Nanobody variants against a bacterial stress-response A/B barrel domain-containing protein

Target sequence: MIKHIVLFKLADEAEGNSKTTNAAIIRQRLESLKELIPEIRKMEVLINHADAPAGNYDIMLDSEFCNLEDLEVYISHPEHQKVAAFIGKVRSERAAIDYEF

Starting nanobody, numbered sequentially along the chain: EVQLVESGGGVVQPGGSLRLSCAASGFTDRTGTMYWYRQAAGIERELIAYISYDGRAHYVDSVKGRFTISRDNSENTMYLQMNSLRAEDTGLYYCARVEKNEDSDDDEGNYIMHWGQGTLVTVSS

In silico complex, binder last:
């Protein structure tokens, strides 16, 4: 199994929306991909606690795949690429780790 | 230069069948997943099916059981067998494939989407 974890820091405002609104949009769009991309074994988007330090990342993607080939199918999937393009317009930082478990 | 060329579209009656083909050429990596999309008038393109290099296929619910995707890796060609066609299947059918953008300074998910020209399927009553 492969765990794919991604952290995003969001701009305070982007695409005409607040940070909070953009976080909700990202969550909805990413979690909806599970309906379209069967290679996704787990997809969960978690939001930084409102009382957590402001320097923390704003959202986390926690996802799982059977293997690296299935992860590549997800990453290259056209429906994922649409969501990734939106995220690229609204995020300021990205960090990721992929590991076997 | 990369190319995707669709063929096999035409006019067919409801309940009829068509077989679409997509010939791929010019891709350095021949192992990529290949996709079929369709576009009805006034609607954005929608994913309908895809197939991985090892032959694993996926279908959206609206075509499952009626359409069969396949690929011939030696000919670098993908096929879509469409059976039990309905009026709502009318539209432009596009072959698609992504290529990783190696020169991008952007995100790791920065891929280039390559499209064919589309082949028209008309299901007339």
């Amino acid at each position: 199994m492969i765990k794919h974890i991604v952290l995003f820091k969001l701009a305070d405002e982007a695409e005409g929306n607040s940070k909070t609104t953009n976080a909700a949009i990202i969550r909805q769009r990413l979690e909806s991909l599970k309906e379209l991309i069967p290679e996704i074994r787990k997809m969960e988007v978690l939001i930084n606690h409102a009382d957590a330090p402001a320097g923390n990342y704003d959202i986390m993607l926690d996802s799982e795949f059977c293997n690296l080939e299935d992860l590549e199918v997800y990453i290259s999937h056209p429906e994922h690429q649409k969501v990734a393009a939106f995220i690229g317009k609204v995020r300021s930082e990205r960090a990721a780790i992929d590991y076997e478990f | 230069e990369v190319q995707l060329v669709e063929s096999g579209g035409g006019v067919v009656q409801p309940g009829g069948s068509l077989r679409l083909s997509c010939a791929a050429s010019g891709f350095t990596d021949r192992t990529g997943t290949m996709y079929w999309y369709r576009q009805a008038a006034g609607i954005e393109r929608e994913l309908i099916a895809y197939i991985s290099y090892d032959g694993r296929a996926h279908y959206v619910d609206s075509v499952k059981g009626r359409f069969t995707i396949s690929r011939d890796n030696s000919e670098n060609t993908m096929y879509l067998q469409m059976n039990s066609l309905r009026a709502e299947d009318t539209g432009l059918y596009y072959c698609a494939r992504v290529e990783k953008n190696e020169d991008s300074d952007d995100d790791e998910g920065n891929y280039i989407m390559h499209w064919g020209q589309g082949t028209l399927v008309t299901v007339s009553s």

Every structure and outcome below comes from computation, not from a laboratory measurement.

1. The first design combines Y50->H in CDR2 with Y111->R in CDR3. In the starting binder, our initial baseline, Y50 hydrogen-bonds to target E39 and rests against H77, while Y111 hydrogen-bonds to target E72 and touches I75, S76 and Q81. The pair is predicted to be neutral, and the baseline stays. R111 keeps the tyrosine's neighbors and forms a salt bridge with target E72, but the pose shifts and H50 meets target E69 and V73. Binder Y35 loses target H77 and P78, so gains and losses may cancel.

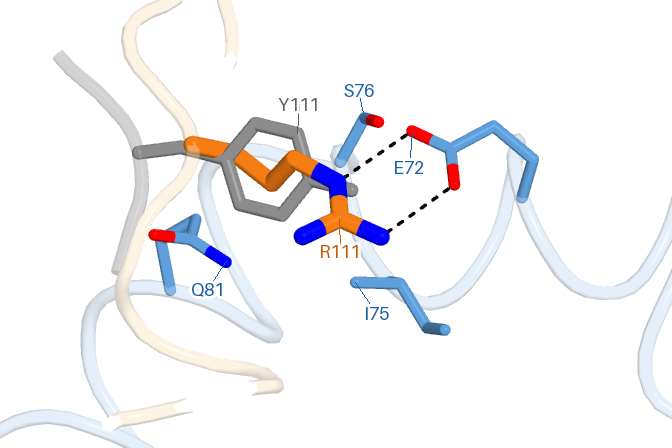
Y111->R is shown with the old side chain in gray, the new one in orange, and target E72, I75, S76 and Q81 in blue. Here and below, any dashes link polar atoms that lie close in one sampled model; a bond that most other predictions lack is treated as absent in the text.

2. M113->I changes a CDR3 methionine that lies against target P78. This swap is predicted to be strongly beneficial and becomes the baseline. I113 touches the same proline, so the contacts alone do not explain the gain. A stiffer, beta-branched side chain may fit the ring better than flexible methionine.

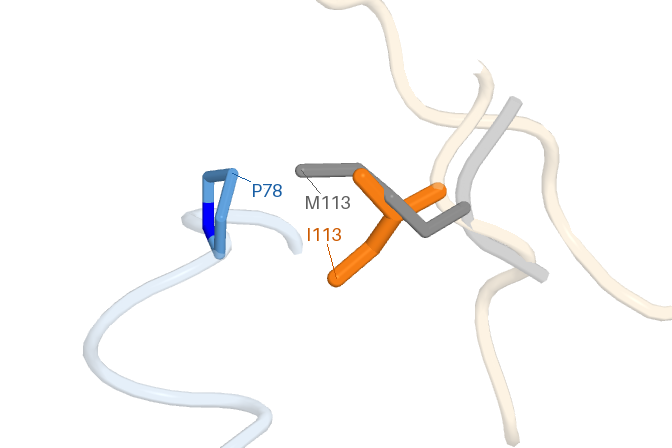
M113->I beside target P78.

3. Next come Y35->S in CDR1 and D107->W in CDR3. Y35 sits against target H77 and P78, and D107 makes a salt bridge with target R94. The combination is predicted to be deleterious and is dropped. S35 hardly reaches the proline, and W107 lies against target I75 instead of R94. Losing either the aromatic ring or the charge pair could be responsible.

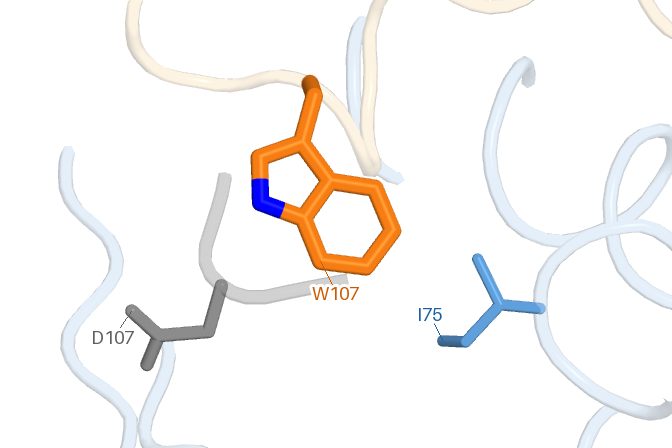
D107->W near target I75, with the old binder laid onto the new pose.

4. D107->P and E108->D alter adjacent CDR3 residues, both salt-bridged to target R94. Together they are predicted to be beneficial, and both enter the baseline. P107 still touches R94, while D108 keeps the salt bridge and adds a backbone hydrogen bond to target Q81. Binder I113 now reaches Q81 too. Proline may stiffen the loop while the shorter acid preserves the charge pair, but neither swap is tested alone.

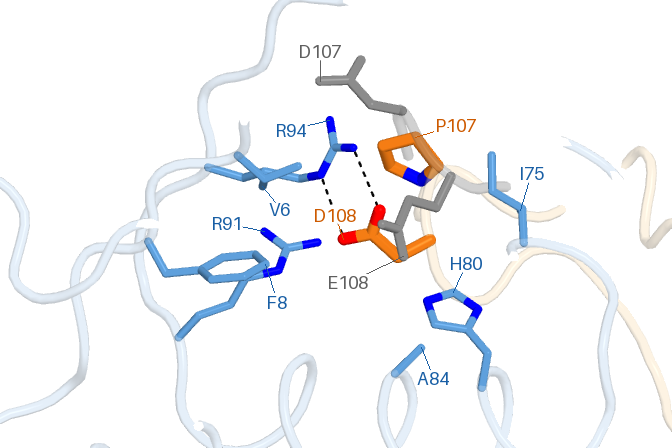
D107->P and E108->D among target residues including F8, H80, A84, R91 and R94.

5. H58->S shrinks a CDR2 residue that touches target P38 and, in this baseline, hydrogen-bonds to target E39. The effect is predicted to be neutral, so histidine stays. Serine keeps the P38 contact without the hydrogen bond, which suggests that this bond contributes little.

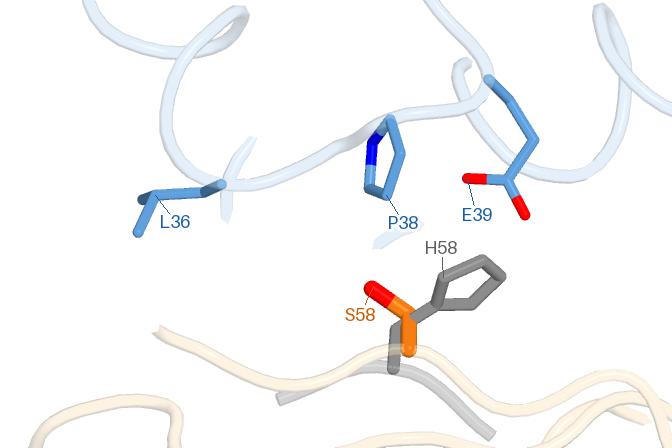
H58->S with target L36, P38 and E39.

6. Y35->F removes the hydroxyl from the binder tyrosine lying against target H77 and P78. The swap is predicted to be strongly deleterious and is not kept. F35 touches the same residues, yet the pose shifts, and hydrogen bonds from binder D108 to target Q81 and from binder Y111 to target E72 disappear. The hydroxyl may help set the binder's orientation, although the contacts do not show how.

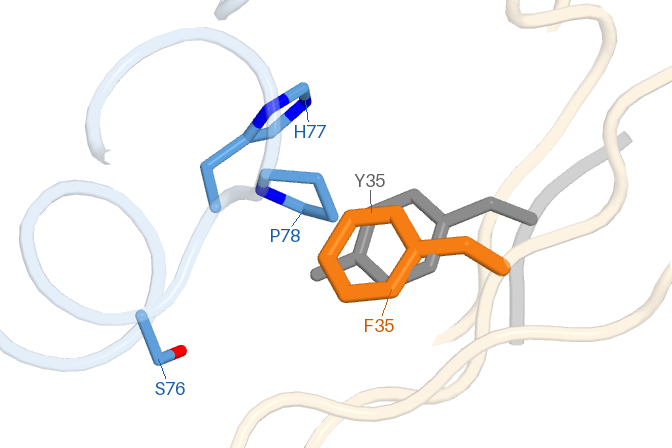
Y35->F with target S76, H77 and P78.

7. I113->L puts an isomer in place of the binder isoleucine touching target P78 and Q81. Leucine is predicted to be strongly deleterious, leaving the baseline unchanged. It retains P78 but not Q81, and binder framework residue L47 loses target H77. Since size and hydrophobicity hardly change, the position of the branch probably matters.

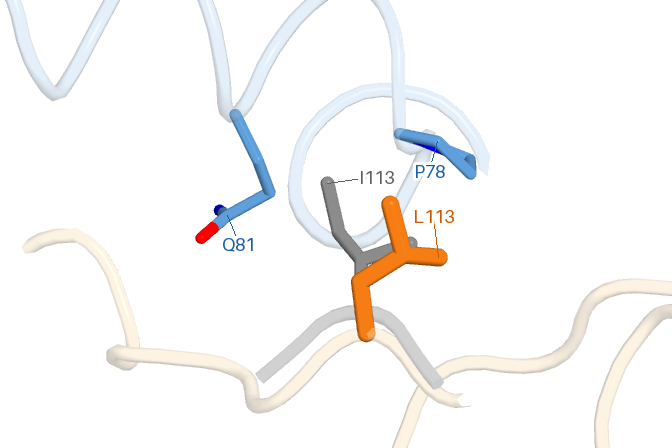
I113->L beside target P78 and Q81.

8. This design pairs Y50->V with D108->T. Y50 touches target P38, E39 and H77 and hydrogen-bonds to E39, while D108 engages target R94 and Q81. The result is predicted to be deleterious, and neither swap is retained. V50 only grazes H77, and T108 stays against R94 without the salt bridge or the backbone bond to Q81. Binder D106 also loses its salt bridge to target R91. Both the missing ring and the missing charge may contribute.

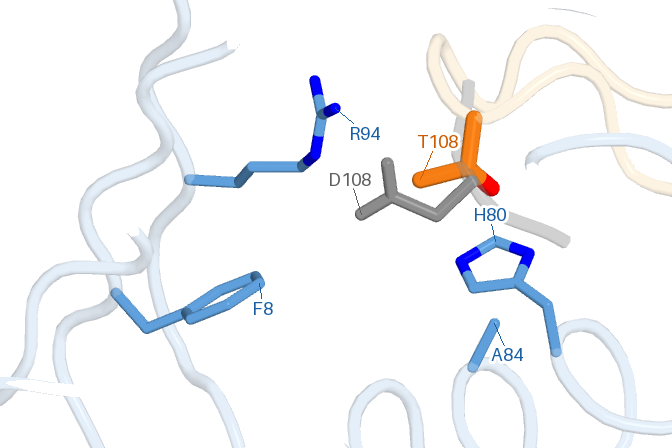
D108->T with target F8, H80, A84 and R94.

9. Y35->I and Y111->S replace two binder tyrosines. The first rests on target H77 and P78, and the second lies along target I75, S76 and Q81, with hydrogen bonds to E72 and Q81. Predicted to be strongly deleterious, the design is set aside. The binder cannot be placed reliably on the target, so no new contacts can be described. Removing both rings plausibly takes away too much contact surface.

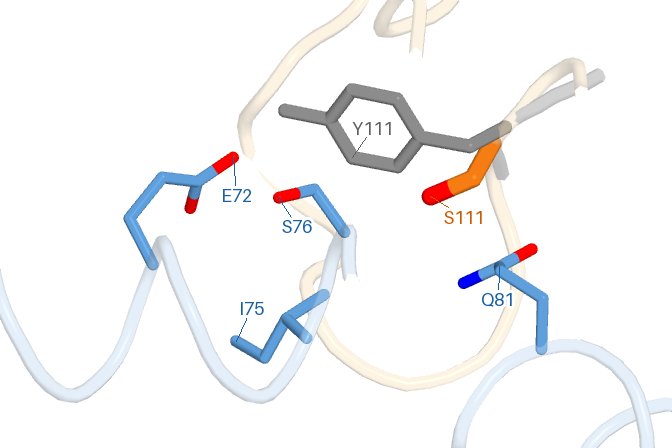
Y111->S near target E72, I75, S76 and Q81, with the variant laid onto the earlier design's pose.

10. I113->Y introduces an aromatic ring where the binder meets target P78 and Q81. It is predicted to be strongly deleterious, and isoleucine remains. Tyrosine keeps both contacts and even hydrogen-bonds to the backbone of target S76 and H77, so the contacts do not explain the result. The ring may be too bulky here, and extra hydrogen bonds need not improve a design.

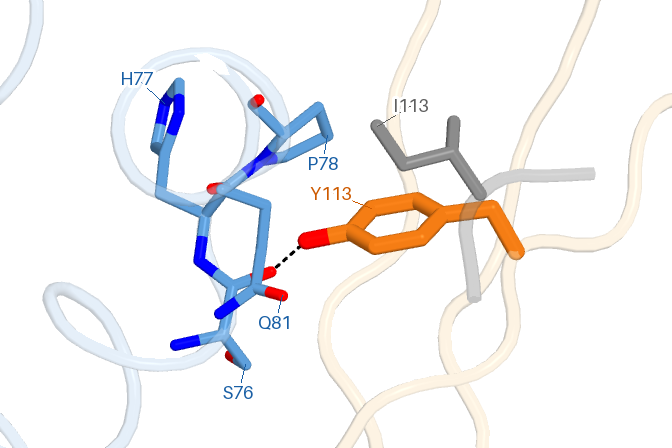
I113->Y with target S76, H77, P78 and Q81.

11. S52->L changes a CDR2 serine that has no consistent contact with the target. The swap is predicted to be beneficial and joins the baseline. L52 reaches target V73, and binder H58 settles against target E39, although binder I113 loses target Q81. The likely gain comes from covering a nonpolar valine with a nonpolar side chain, which extends the interface.

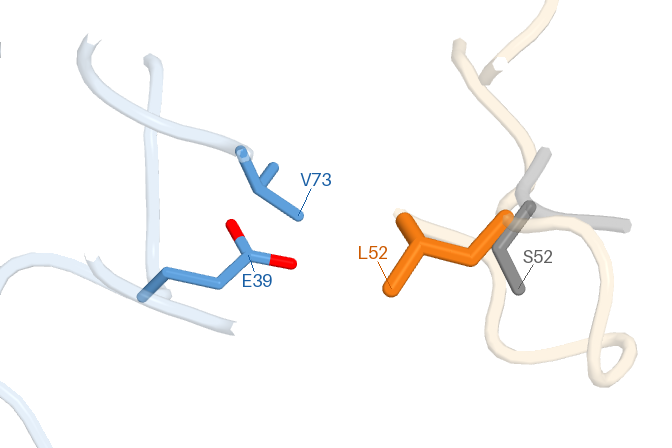
S52->L with target E39 and V73.

12. R56->N replaces the CDR2 arginine that forms a salt bridge with target D70. This change is predicted to be neutral, and the baseline keeps arginine. N56 makes no lasting target contact, so the bridge appears dispensable, perhaps because water competes well for these charges.

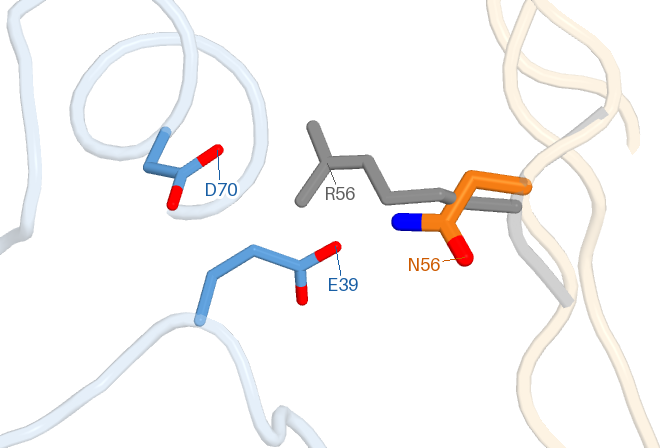
R56->N near target E39 and D70.

13. N110->F and Y111->H come together in CDR3. N110 only brushes target Q81, whereas Y111 touches target S76 and Q81 and hydrogen-bonds to E72 and Q81. The design is predicted to be strongly deleterious and goes no further. Both new residues hydrogen-bond to Q81, but the link to E72 is gone. Histidine may be too short to reach a glutamate that tyrosine and arginine both engage, though F110 could also carry a cost.

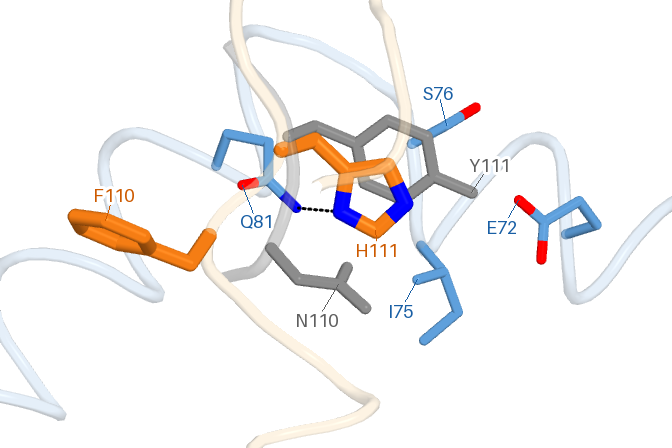
N110->F and Y111->H with target E72, I75, S76 and Q81.

14. Y50->N accompanies I113->V. Y50 covers target P38, E39 and H77, and I113 leans on target P78. Their joint effect is predicted to be strongly deleterious, so the baseline holds. N50 merely skims target V73 and V113 target Q81, while binder L52 loses its contact with V73. Both replacements seem too small to fill their sites, but their shares of the loss cannot be separated.

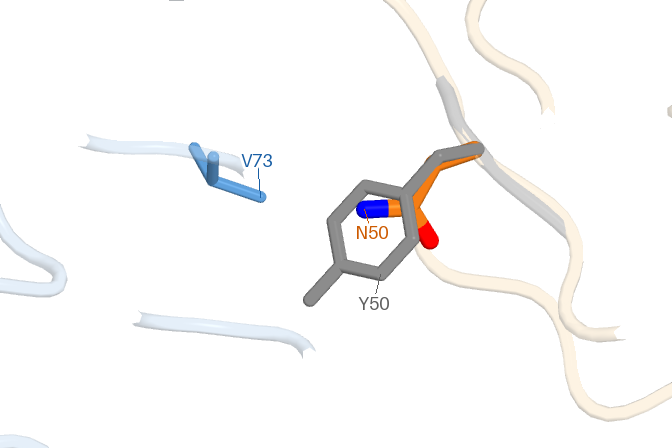
Y50->N near target V73, with the old binder laid onto the new pose.

15. Y35->P and R56->L change the binder's contacts with target H77 and P78 and with target D70, respectively. These swaps are predicted to be strongly deleterious and are discarded. P35 retains only P78, L56 has no stable partner, and the pose shifts, taking binder Y50 away from target P38 and its hydrogen bond with E39. Because design 12 tolerates losing the D70 bridge, proline is the likelier cause, as it removes an aromatic ring and constrains the backbone.

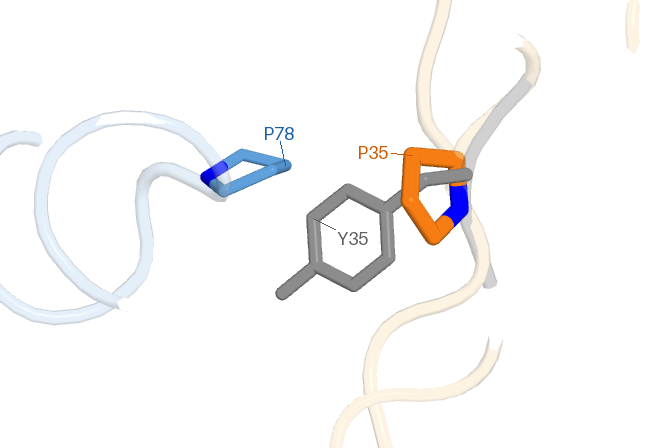
Y35->P beside target P78, with the old binder laid onto the new pose.

16. Here R56->K is combined with I113->F. The arginine pairs with target D70, and the isoleucine contacts target P78. The combination is predicted to be strongly deleterious, and neither swap goes forward. K56 scarcely meets D70, while F113 touches target P78 and Q81. Given the neutral swap in design 12 and the response to tyrosine in design 10, an ill-fitting ring at binder position 113 is the more plausible explanation.

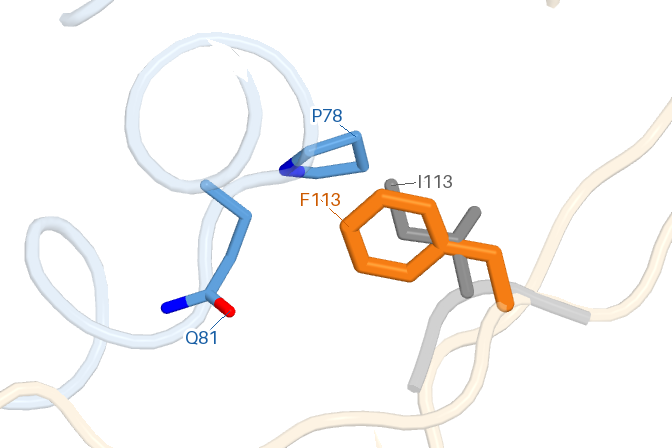
I113->F beside target P78 and Q81.

17. N110->W and I113->T replace binder residues that lightly touch target Q81 and sit against target P78, respectively. This design is predicted to be strongly deleterious, so the baseline is unchanged. W110 finds no steady partner, and T113 leaves P78 and only grazes Q81. Binder P107 also loses target R94, and binder D108 its backbone bond to Q81. Threonine is beta-branched but may be too small and polar, and tryptophan may disturb the loop.

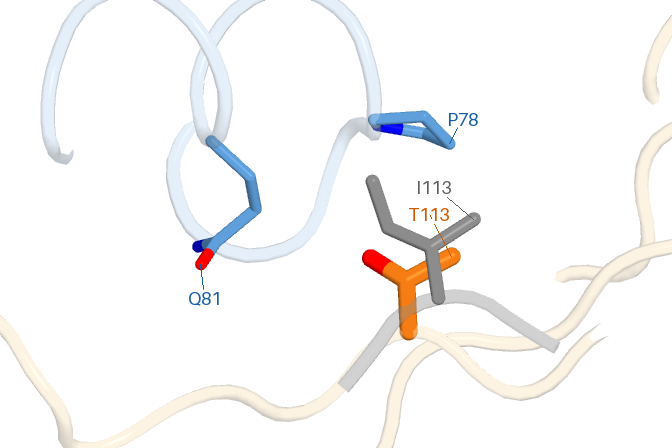
I113->T near target P78 and Q81.

18. Y50->F is paired with G109->N in CDR3. Y50 contacts target P38, E39 and H77, hydrogen-bonding to E39, while G109 makes only glancing contact with target Q81 and A84. The pair is predicted to be beneficial and becomes the baseline. F50 keeps P38 and H77 but gives up E39, and N109 lies against target A84 and A85. Binder N110 gains a backbone hydrogen bond to Q81. The ring at position 50 may matter more than its hydroxyl, and asparagine may fill space left by glycine, but neither swap can be credited alone.

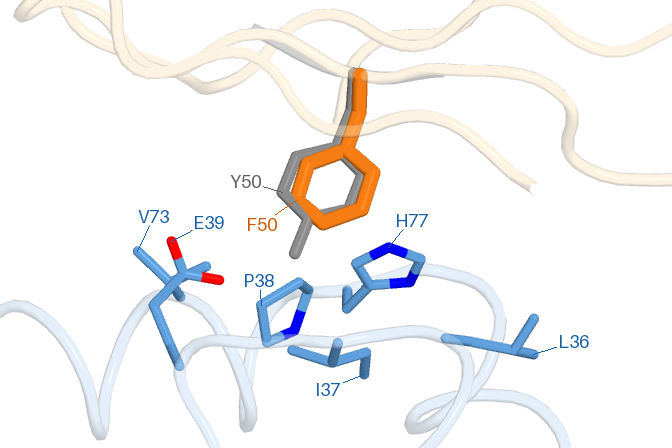
Y50->F with target L36, I37, P38, E39, V73 and H77.

Design 18 is the best overall and is predicted to be far better than the start. It carries Y50->F, S52->L, D107->P, E108->D, G109->N and M113->I.

Final sequence: EVQLVESGGGVVQPGGSLRLSCAASGFTDRTGTMYWYRQAAGIERELIAFILYDGRAHYVDSVKGRFTISRDNSENTMYLQMNSLRAEDTGLYYCARVEKNEDSDDPDNNYIIHWGQGTLVTVSS

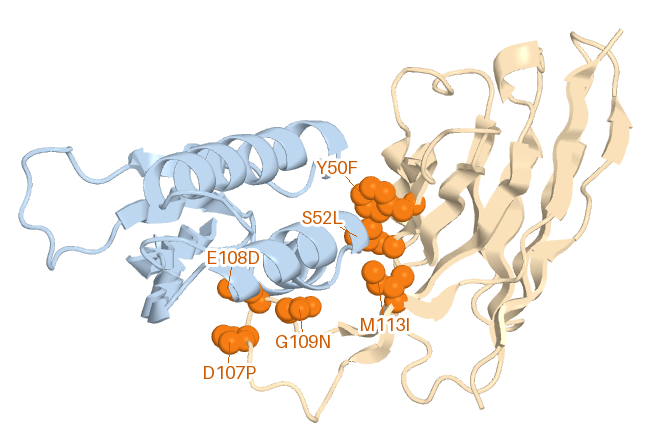
The whole final complex, with the target in pale blue, the binder in pale orange, and side chains that differ from the start as orange spheres.

The predictions favor a binder that fits closely around target H77, P78 and Q81. The clearest preferences are tyrosine at binder position 35 and isoleucine at 113, where even phenylalanine and leucine, respectively, are strongly disfavored. Paired swaps also suggest an aromatic ring at binder position 50, against target P38 and H77, and a long hydrogen-bond donor such as tyrosine at 111, reaching target E72.

Around this center, the predictions favor leucine at binder position 52 to cover target V73. With less certainty about each residue, they also favor a CDR3 with proline at 107, aspartate at 108 facing target R94, and asparagine at 109 against target A84 and A85. Binder positions 56 and 58 tolerate smaller polar residues. The changes to avoid are replacing Y35, putting a flexible, differently branched or aromatic side chain at 113, and probably shrinking the residues at 50, 111 or 113.